Side-chain replacements in a minibinder against a Bacillaceae CBS domain-containing protein

The target was a CBS domain-containing protein from Bacillaceae.

Target sequence: MNIAFFLLPKKEVVKLSTQSTIRQALEKMEYHRYSSVPLINQKGEYVGTLAEGDLLWKLKSLEHIELHELEHLRIEEVPRHRDYEAITINDEMESILSRACEQNFVPVVDDQNIFIGLVRRREIIEYCISQLFIHGETPLNVKI

Starting binder sequence: MSKKERLKVYRKLAQIMIEEEFKDSGKKFSKKEMNELIDEFLAKVTKKGRKMMERFADKEGEKMLAKVRAEEAANQ

Predicted starting complex, target first:
Amino acid sequence: MNIAFFLLPKKEVVKLSTQSTIRQALEKMEYHRYSSVPLINQKGEYVGTLAEGDLLWKLKSLEHIELHELEHLRIEEVPRHRDYEAITINDEMESILSRACEQNFVPVVDDQNIFIGLVRRREIIEYCISQLFIHGETPLNVKI
Amino acid sequence: MSKKERLKVYRKLAQIMIEEEFKDSGKKFSKKEMNELIDEFLAKVTKKGRKMMERFADKEGEKMLAKVRAEEAANQ
């Protein structure tokens, strides 16, 4: 199944600009309760994935910085532990099933690395379930 | 992969799907309860669904098996 049917388009995606401050990143991730978000540069290119743990370790490295000072530090200066590998719109859902074990989303880019959206872990899993059982007969719908 | 290793992959895949479907409910399952859910899940997979799982194991199974083995080592 082509991933285009499961794409959350970039307009609807919670994301961060590489020009965002650490304060803005903390507020946005707290508000949306996300543990990780895609990072997009000023050209719209996908550059990586920012995790809460990355922010935690950056704050620790800054000693006793005051929270108001975080308005002047950009997240592009935050070392990242893991950037999720992007896929293209021409990929199939079957090729990304294993990522449901490790990632909350899969970034999707065009052939110029421009971020066009993502596929959520839930969409990958719901697709798998829809293919394993007769439609509407999944054992999970009846709450065992 | 051996048949035994493939079964570990299938059981892990079922576990992931079960956990995601109950994630918002706040339910936690004992090891025994989870194994029973996995057994029922795998028993109800269609013939076509089983072929899909076999293709998954052929393409992605080594990655998933490595994750299963790491989890087993962490629980010892």
């Amino acid at each position: 199944m082509n991933i285009a049917f499961f794409l959350l388009p970039k307009k609807e995606v919670v994301k961060l600009s590489t020009q965002s401050t650490i304060r803005q990143a903390l507020e946005k991730m707290e508000y949306h309760r996300y543990s990780s978000v895609p990072l997009i540069n000023q050209k719209g290119e996908y550059v990586g994935t920012l995790a809460e743990g990355d922010l935690l370790w950056k704050l620790k490295s800054l000693e006793h910085i005051e929270l108001h000072e975080l308005e002047h530090l950009r997240i592009e200066e935050v070392p990242r532990h893991r950037d999720y590998e992007a896929i293209t719109i021409n990929d199939e859902m079957e090729s990304i099933l294993s990522r449901a074990c490790e990632q909350n989303f899969v970034p999707v880019v065009d052939d110029q690395n421009i971020f066009i959206g993502l596929v959520r872990r839930r969409e990958i899993i719901e697709y798998c379930i829809s293919q394993l059982f007769i439609h509407g007969e999944t054992p999970l719908n009846v709450k065992i | 992969m051996s048949k035994k290793e493939r079964l570990k992959v299938y059981r892990k895949l079922a576990q992931i799907m079960i956990e995601e479907e109950f994630k918002d409910s706040g339910k936690k399952f004992s090891k025994k309860e989870m194994n029973e859910l996995i057994d029922e899940f795998l028993a109800k997979v269609t013939k076509k669904g089983r072929k899909m799982m076999e293709r998954f194991a052929d393409k992605e199974g080594e990655k998933m098996l490595a994750k299963v083995r790491a989890e087993e080592a962490a629980n010892q």

However plausible they may seem, all structures and binding effects described here were computed rather than measured.

Design 1. The paired replacements T46S and R50K improved predicted affinity over the starting binder. In the loop before the binder's third helix, Ser46 kept the hydrogen bonds that Thr46 had made to the backbone of target Leu132, but gave up packing against target Phe133 and Ile134. Position 50, in the third helix, had no lasting target contact as either arginine or lysine. The contacts did not explain the gain, and neither replacement could be credited alone. This design became the reference.

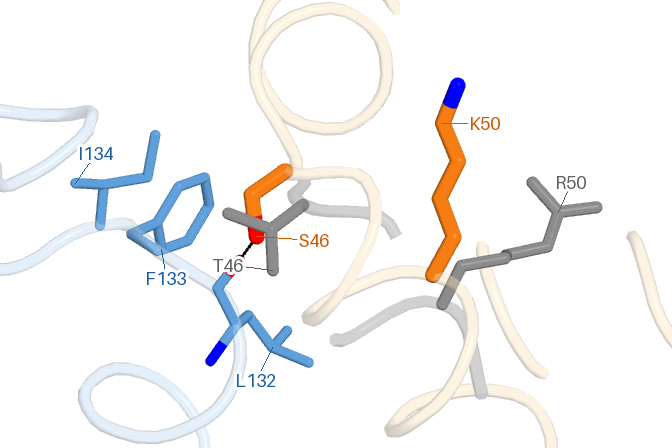
T46S and R50K are shown with target Leu132, Phe133 and Ile134, with old side chains in gray, new ones in orange and target residues in blue. The close-ups each come from a single predicted structure, whose polar contacts are dashed; the text goes by what most predictions agree on, which may be fewer bonds.

Design 2. In the E60L mutant, predicted binding was greatly diminished. From the binder's third helix, Glu60 had hydrogen-bonded to target Ser98 and to the backbone of Leu97 and Ser98, while resting against Ser95 and Ile96. Leucine still touched Leu97 and Ser98, but its side chain could accept no hydrogen bonds. Nonpolar contact was apparently a poor substitute for this polar anchor, and the reference stood.

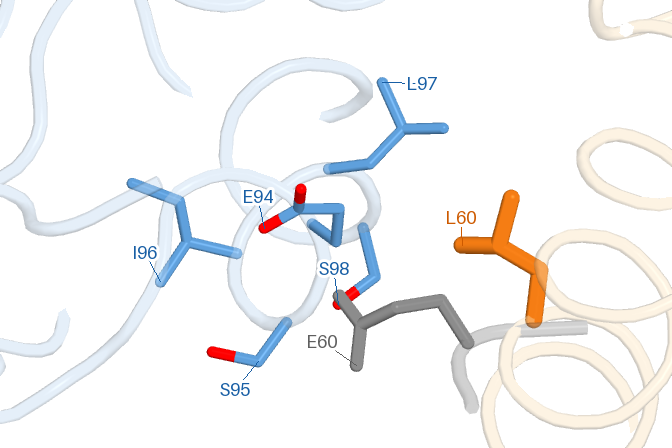
E60L is shown beside the target stretch from Glu94 to Ser98.

Design 3. Binding was modelled for E20D with F41V, which together hurt it severely. Glu20, in the binder's first helix, had formed salt bridges with target Arg121 and Arg122; the shorter aspartate paired only with Arg121. In the second helix, Phe41 had lain against target Leu132, Phe133 and Leu140, whereas valine met Phe133 and Pro139. Lost reach at either site could have been responsible. Neither replacement was kept.

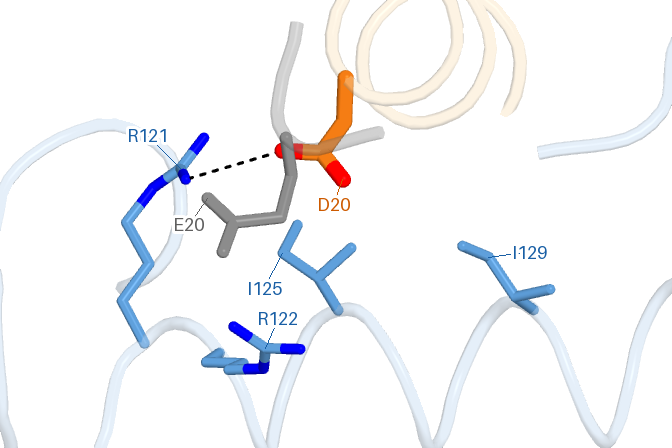
E20D is shown with target Arg121, Arg122, Ile125 and Ile129.

Design 4. For K59Q with K63T, the computed verdict was no real difference. Both sites lay in the binder's third helix. Lys59 had leaned on target Glu94, and glutamine found no stable partner; Lys63 had touched target Ser98, and threonine only grazed Glu102. These lysine contacts seemed dispensable, although new packing of binder Leu13 and Met17 against target Leu97 may have offset their loss. The reference was unchanged.

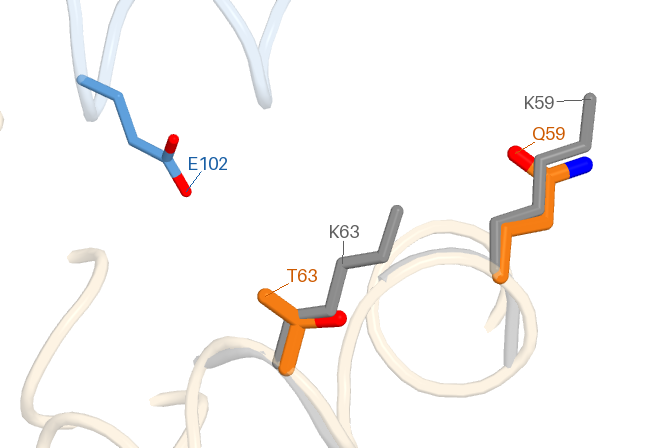
K59Q and K63T are shown with target Glu102, the old binder overlaid on the new pose.

Design 5. Carrying F41Y and E60I, the binder was expected to bind the target far less readily. No reliable arrangement of the complex emerged, so new contacts could not be read. Tyrosine added a hydroxyl to a binder ring that had sat among target Leu132, Phe133 and Leu140. Isoleucine removed the carboxylate that had bonded to target Leu97 and Ser98. Design 2 suggested that the latter loss might suffice, leaving the effect of tyrosine unknown. The pair was discarded.

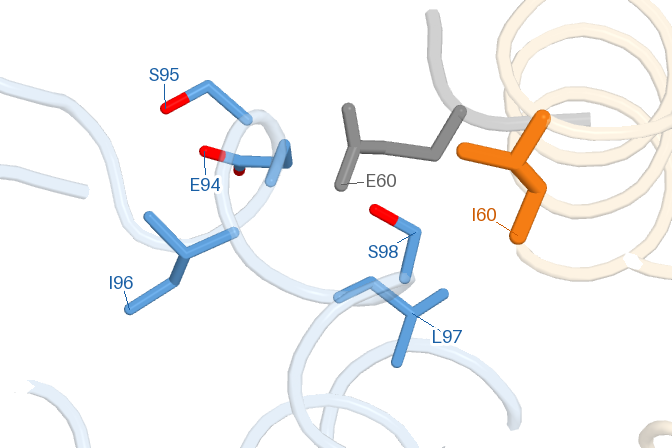
E60I is shown alongside target residues Glu94 through Ser98.

Design 6. The replacement E21L raised predicted affinity. Glu21, in the binder's first helix, had only brushed target Ile129, whereas leucine settled against it. Elsewhere, binder Phe22 gained contact with target Leu140, and binder Leu13 and Met17 with target Leu97, though a few other contacts lapsed. Exchanging a charge for a hydrocarbon side chain probably suited the nonpolar surface around Ile129. This design became the reference, carrying E21L along with T46S and R50K.

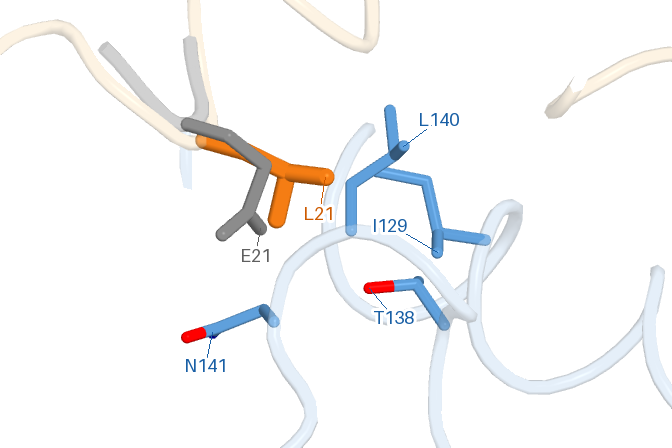
E21L is shown with target Ile129, Thr138, Leu140 and Asn141.

Design 7. The L13V mutant showed sharply diminished binding in the prediction. Leu13, in the binder's first helix, had nestled against target Leu97, which valine scarcely reached. Valine is just as plainly nonpolar, but it is shorter and less favorable in a helix, so poorer filling or a less stable helix may have accounted for the loss. Leu13 was retained.

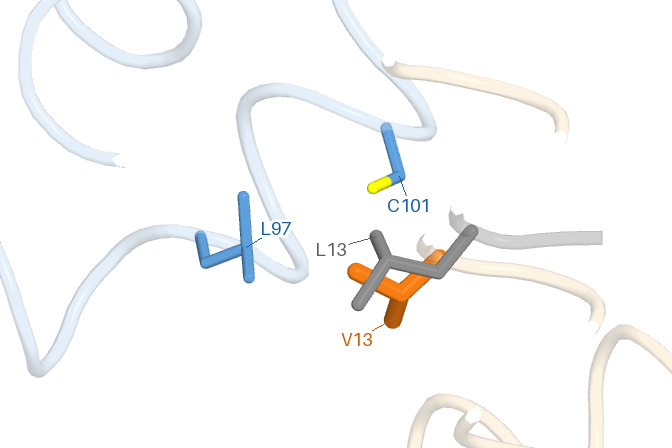
L13V is shown with target Leu97 and Cys101.

Design 8. When binding was computed for I16E, the replacement hurt it badly. Ile16, in the binder's first helix, had rested on target Cys101. With glutamate there, the binder could not be placed on the target with confidence. A likely reason was the cost of drawing a charged group out of water into a nonpolar contact. The reference remained in place.

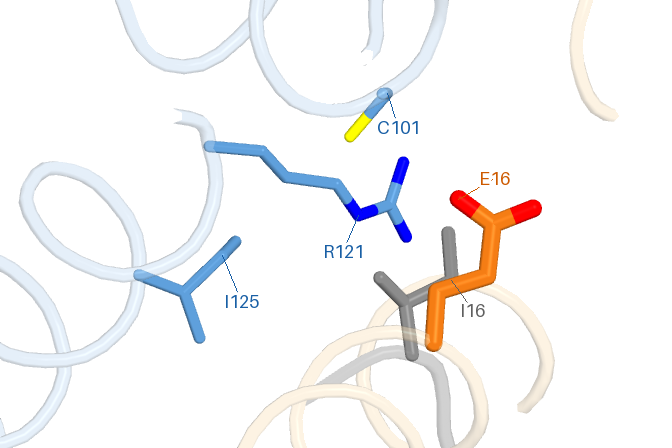
I16E is shown with target Cys101, Arg121 and Ile125.

Design 9. For V45A with F56L, the prediction was much worse binding. In the binder's loop, Val45 had contacted target Phe133, while alanine only skimmed Leu132 and Phe133. In the third helix, Leu56 met target Leu97 and Ser98, as Phe56 had done, but with a smaller, nonaromatic surface. Binder Leu13 and Met17 also lost their hold on target Leu97. This design alone could not apportion the loss between the replacements, and it was set aside.

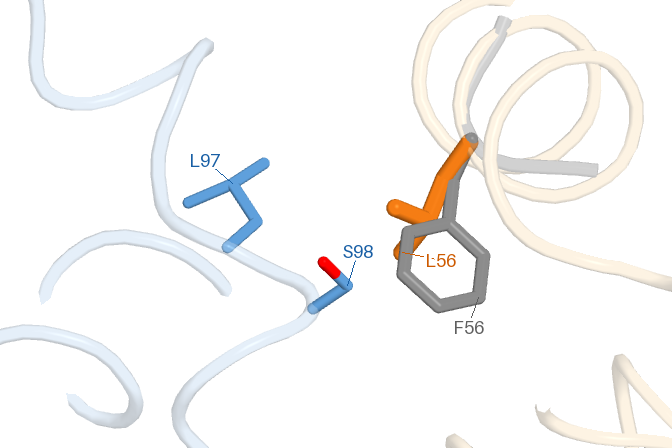
F56L is shown with target Leu97 and Ser98.

Design 10. With K48T, the binder was predicted to bind less readily. Lys48, at the start of the binder's third helix, had made glancing contact with target Gln131, and threonine made no persistent contact. Binder Phe22 also parted from target Leu140, and binder Met52 from target Leu132. So light a contact hardly explained the decline, which may have come from these shifts elsewhere. Lys48 stayed.

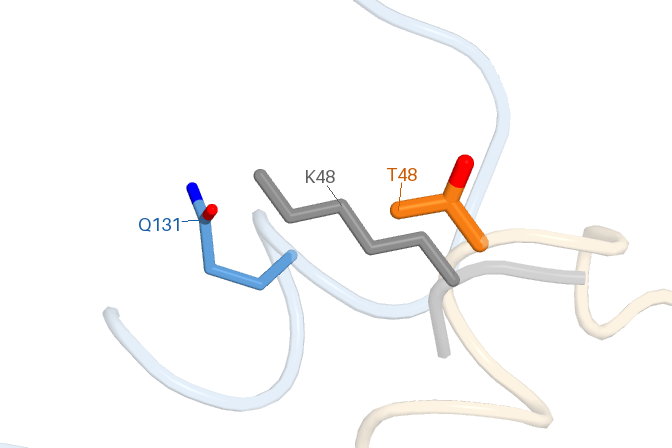
K48T is shown next to target Gln131.

Design 11. On its own, V45A improved the modelled affinity. The binder's loop again traded the packing of valine against target Phe133 for a faint touch on Leu132 and Phe133. Meanwhile, binder Glu20 gained packing with target Arg121, Met52 moved from target Glu94 to Met93, and Arg55 reached target Glu94. The smaller residue may have let the helices seat better, since its own contacts did not explain the gain. The result also pointed to F56L as the liability in design 9. V45A was carried into the new reference.

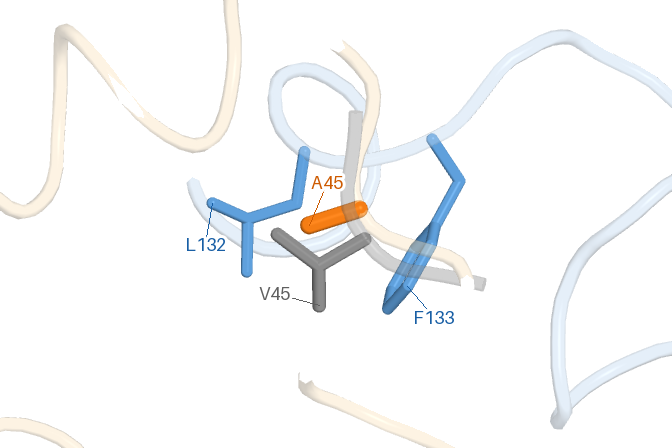
V45A is shown with target Leu132 and Phe133.

Design 12. In the G49E mutant, computed binding fell steeply. Gly49, early in the binder's third helix, had lain just within reach of target Gln131 and Leu132. Glutamate yielded no trustworthy model of the complex. Glycine's lack of a side chain probably allowed a close approach that a long, charged residue obstructed. The reference was kept.

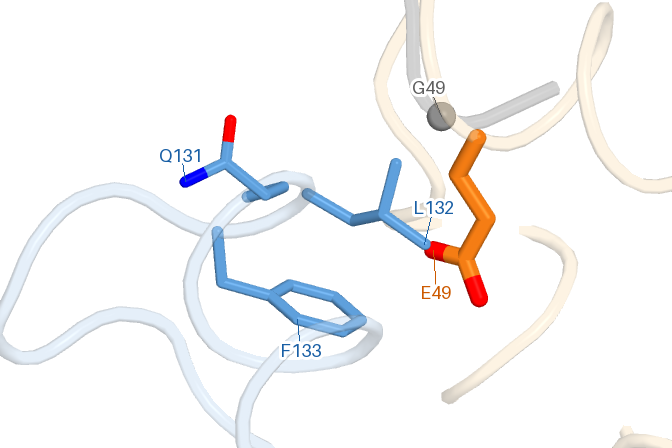
G49E is shown with target Gln131, Leu132 and Phe133.

Design 13. Binding was modelled for F41M, which proved very damaging. Binder Phe41 had lain against target Leu132 and Phe133; methionine kept those partners and added Leu140. However, binder Met17 lost target Leu97, Met52 lost Met93, and Phe56 lost Glu94. A flexible chain may have supported the interface less well than a rigid ring, even while reaching farther. Phe41 was retained.

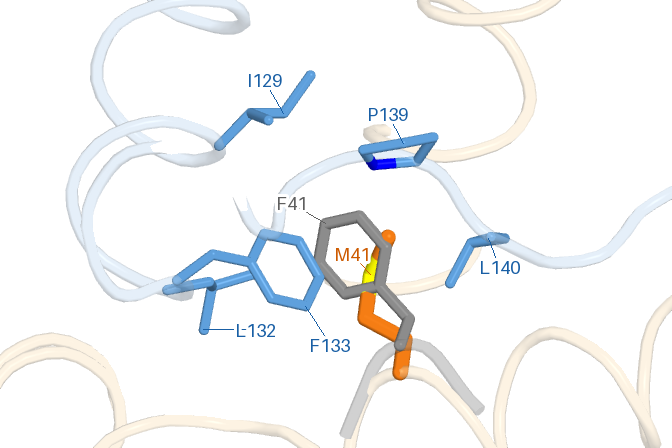
F41M is shown among target Ile129, Leu132, Phe133, Pro139 and Leu140.

Design 14. For F56W, the predicted outcome was worse binding. Binder Phe56 had covered target Glu94, Leu97 and Ser98. Tryptophan kept Leu97 but otherwise faced Cys128, Gln131 and Leu132, and binder Leu13 and Met17 came away from target Leu97. Taken with design 9, this suggested a site matched to phenylalanine, with leucine too small and tryptophan too large. The replacement was not adopted.

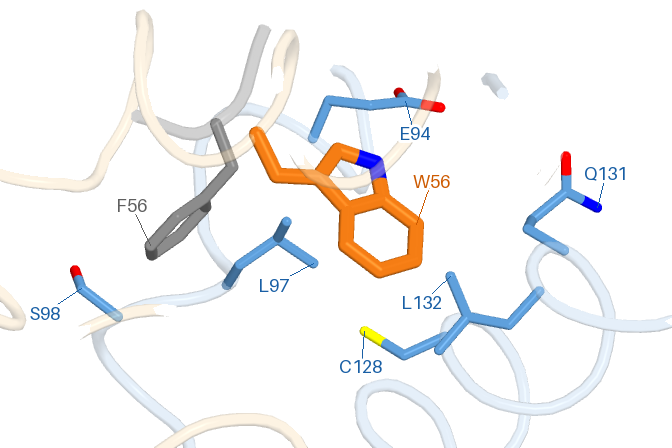
F56W is shown with target Glu94, Leu97, Ser98, Cys128, Gln131 and Leu132.

Design 15. Bearing K44W and E60K, the binder was expected to bind much less readily, and no dependable complex was obtained. Lys44, in the binder's second helix, had rested against target Phe133, where tryptophan may have been too bulky. At binder position 60, lysine reversed the charge and could not accept a hydrogen bond from target Ser98. That agreed with the earlier losses of Glu60, though the effects could not be separated. The reference stood.

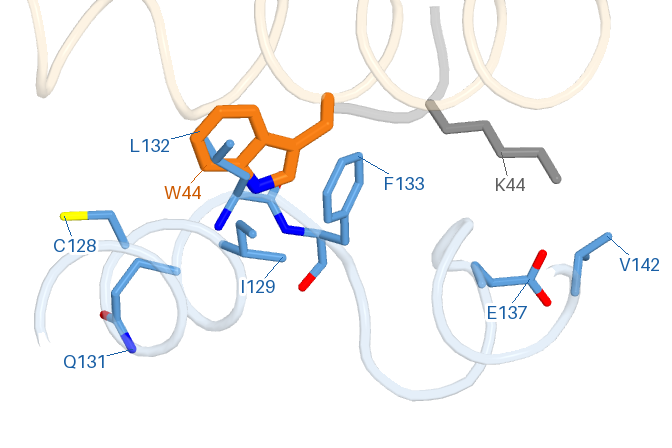
K44W, with the variant overlaid on the earlier design's pose, is shown near target residues including Leu132, Phe133 and Glu137.

Design 16. Combining I16E and F41M greatly weakened predicted affinity. Binder Glu16 touched target Cys101 as isoleucine had, but brought a charge to that contact. Binder Met41 kept target Phe133 and exchanged Leu132 for Ile129. Each replacement had been strongly unfavorable alone, and neither evidently rescued the other. Both were dropped.

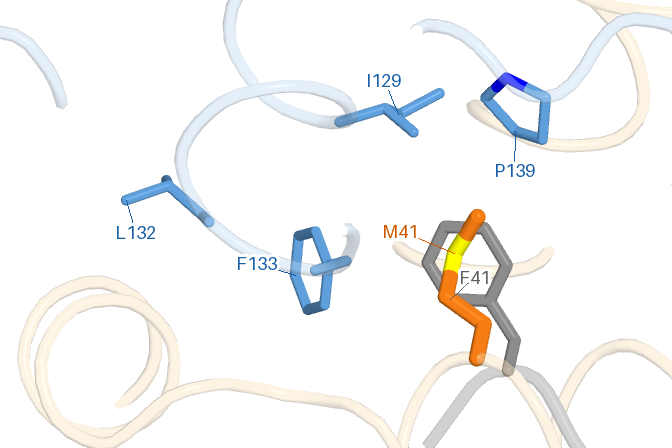
F41M is shown with target Ile129, Leu132, Phe133 and Pro139.

Design 17. The K67F mutant had greatly diminished binding in the model. Lys67, in the binder's third helix, had lain along target Glu102 and formed a salt bridge with it. Phenylalanine turned instead to target Cys101, while several contacts shifted elsewhere. The new nonpolar contact apparently did not repay the lost charge pair, and Lys67 was retained.

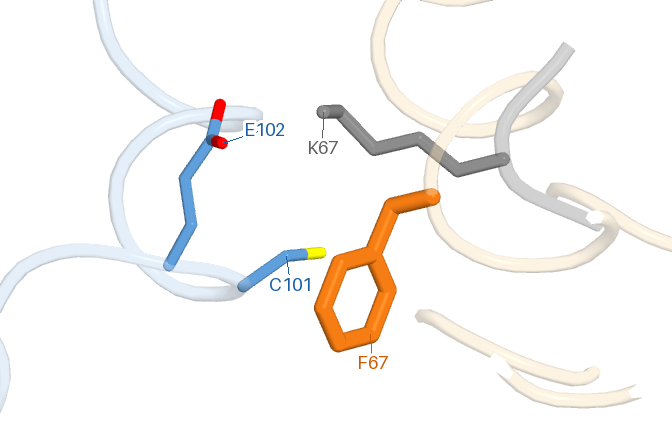
K67F is shown with target Cys101 and Glu102.

The best design overall was design 11, which carried E21L, V45A, T46S and R50K. Its interface was modelled with confidence, and its predicted binding was far better than that of the starting binder.

Final binder sequence: MSKKERLKVYRKLAQIMIEELFKDSGKKFSKKEMNELIDEFLAKASKKGKKMMERFADKEGEKMLAKVRAEEAANQ

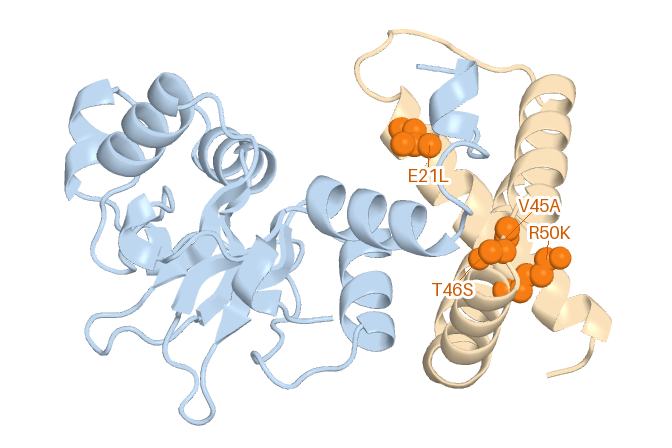
The whole final complex is shown with the target in pale blue, the binder in pale orange and the side chains that differ from the start as orange spheres.

For this target, the predictions favored closely fitted nonpolar side chains at the center of the interface. In the binder's first helix, these were Leu13 against target Leu97, Ile16 against Cys101, and Leu21 against Ile129 and Leu140. Binder Met17, never varied, spanned target Leu97, Ile125, Ile129 and Leu132. Phenylalanine was preferred at binder position 41, against target Leu132 and Phe133, and at position 56, against target Leu97 and Ser98. Small residues suited the approach to target Leu132: alanine at 45, glycine at 49 and, less certainly, serine at 46 with its hydrogen bonds to the target backbone.

Around this center, the predictions favored specific polar partners: binder Glu60 for target Ser98, Lys67 for target Glu102, and probably Glu20 for target Arg121 and Arg122, with lysine also preferred to threonine at binder position 48. They disfavored charge at positions 16 and 49, shortening Leu13, replacing either of those phenylalanines, and trading the polar anchors for hydrophobic bulk.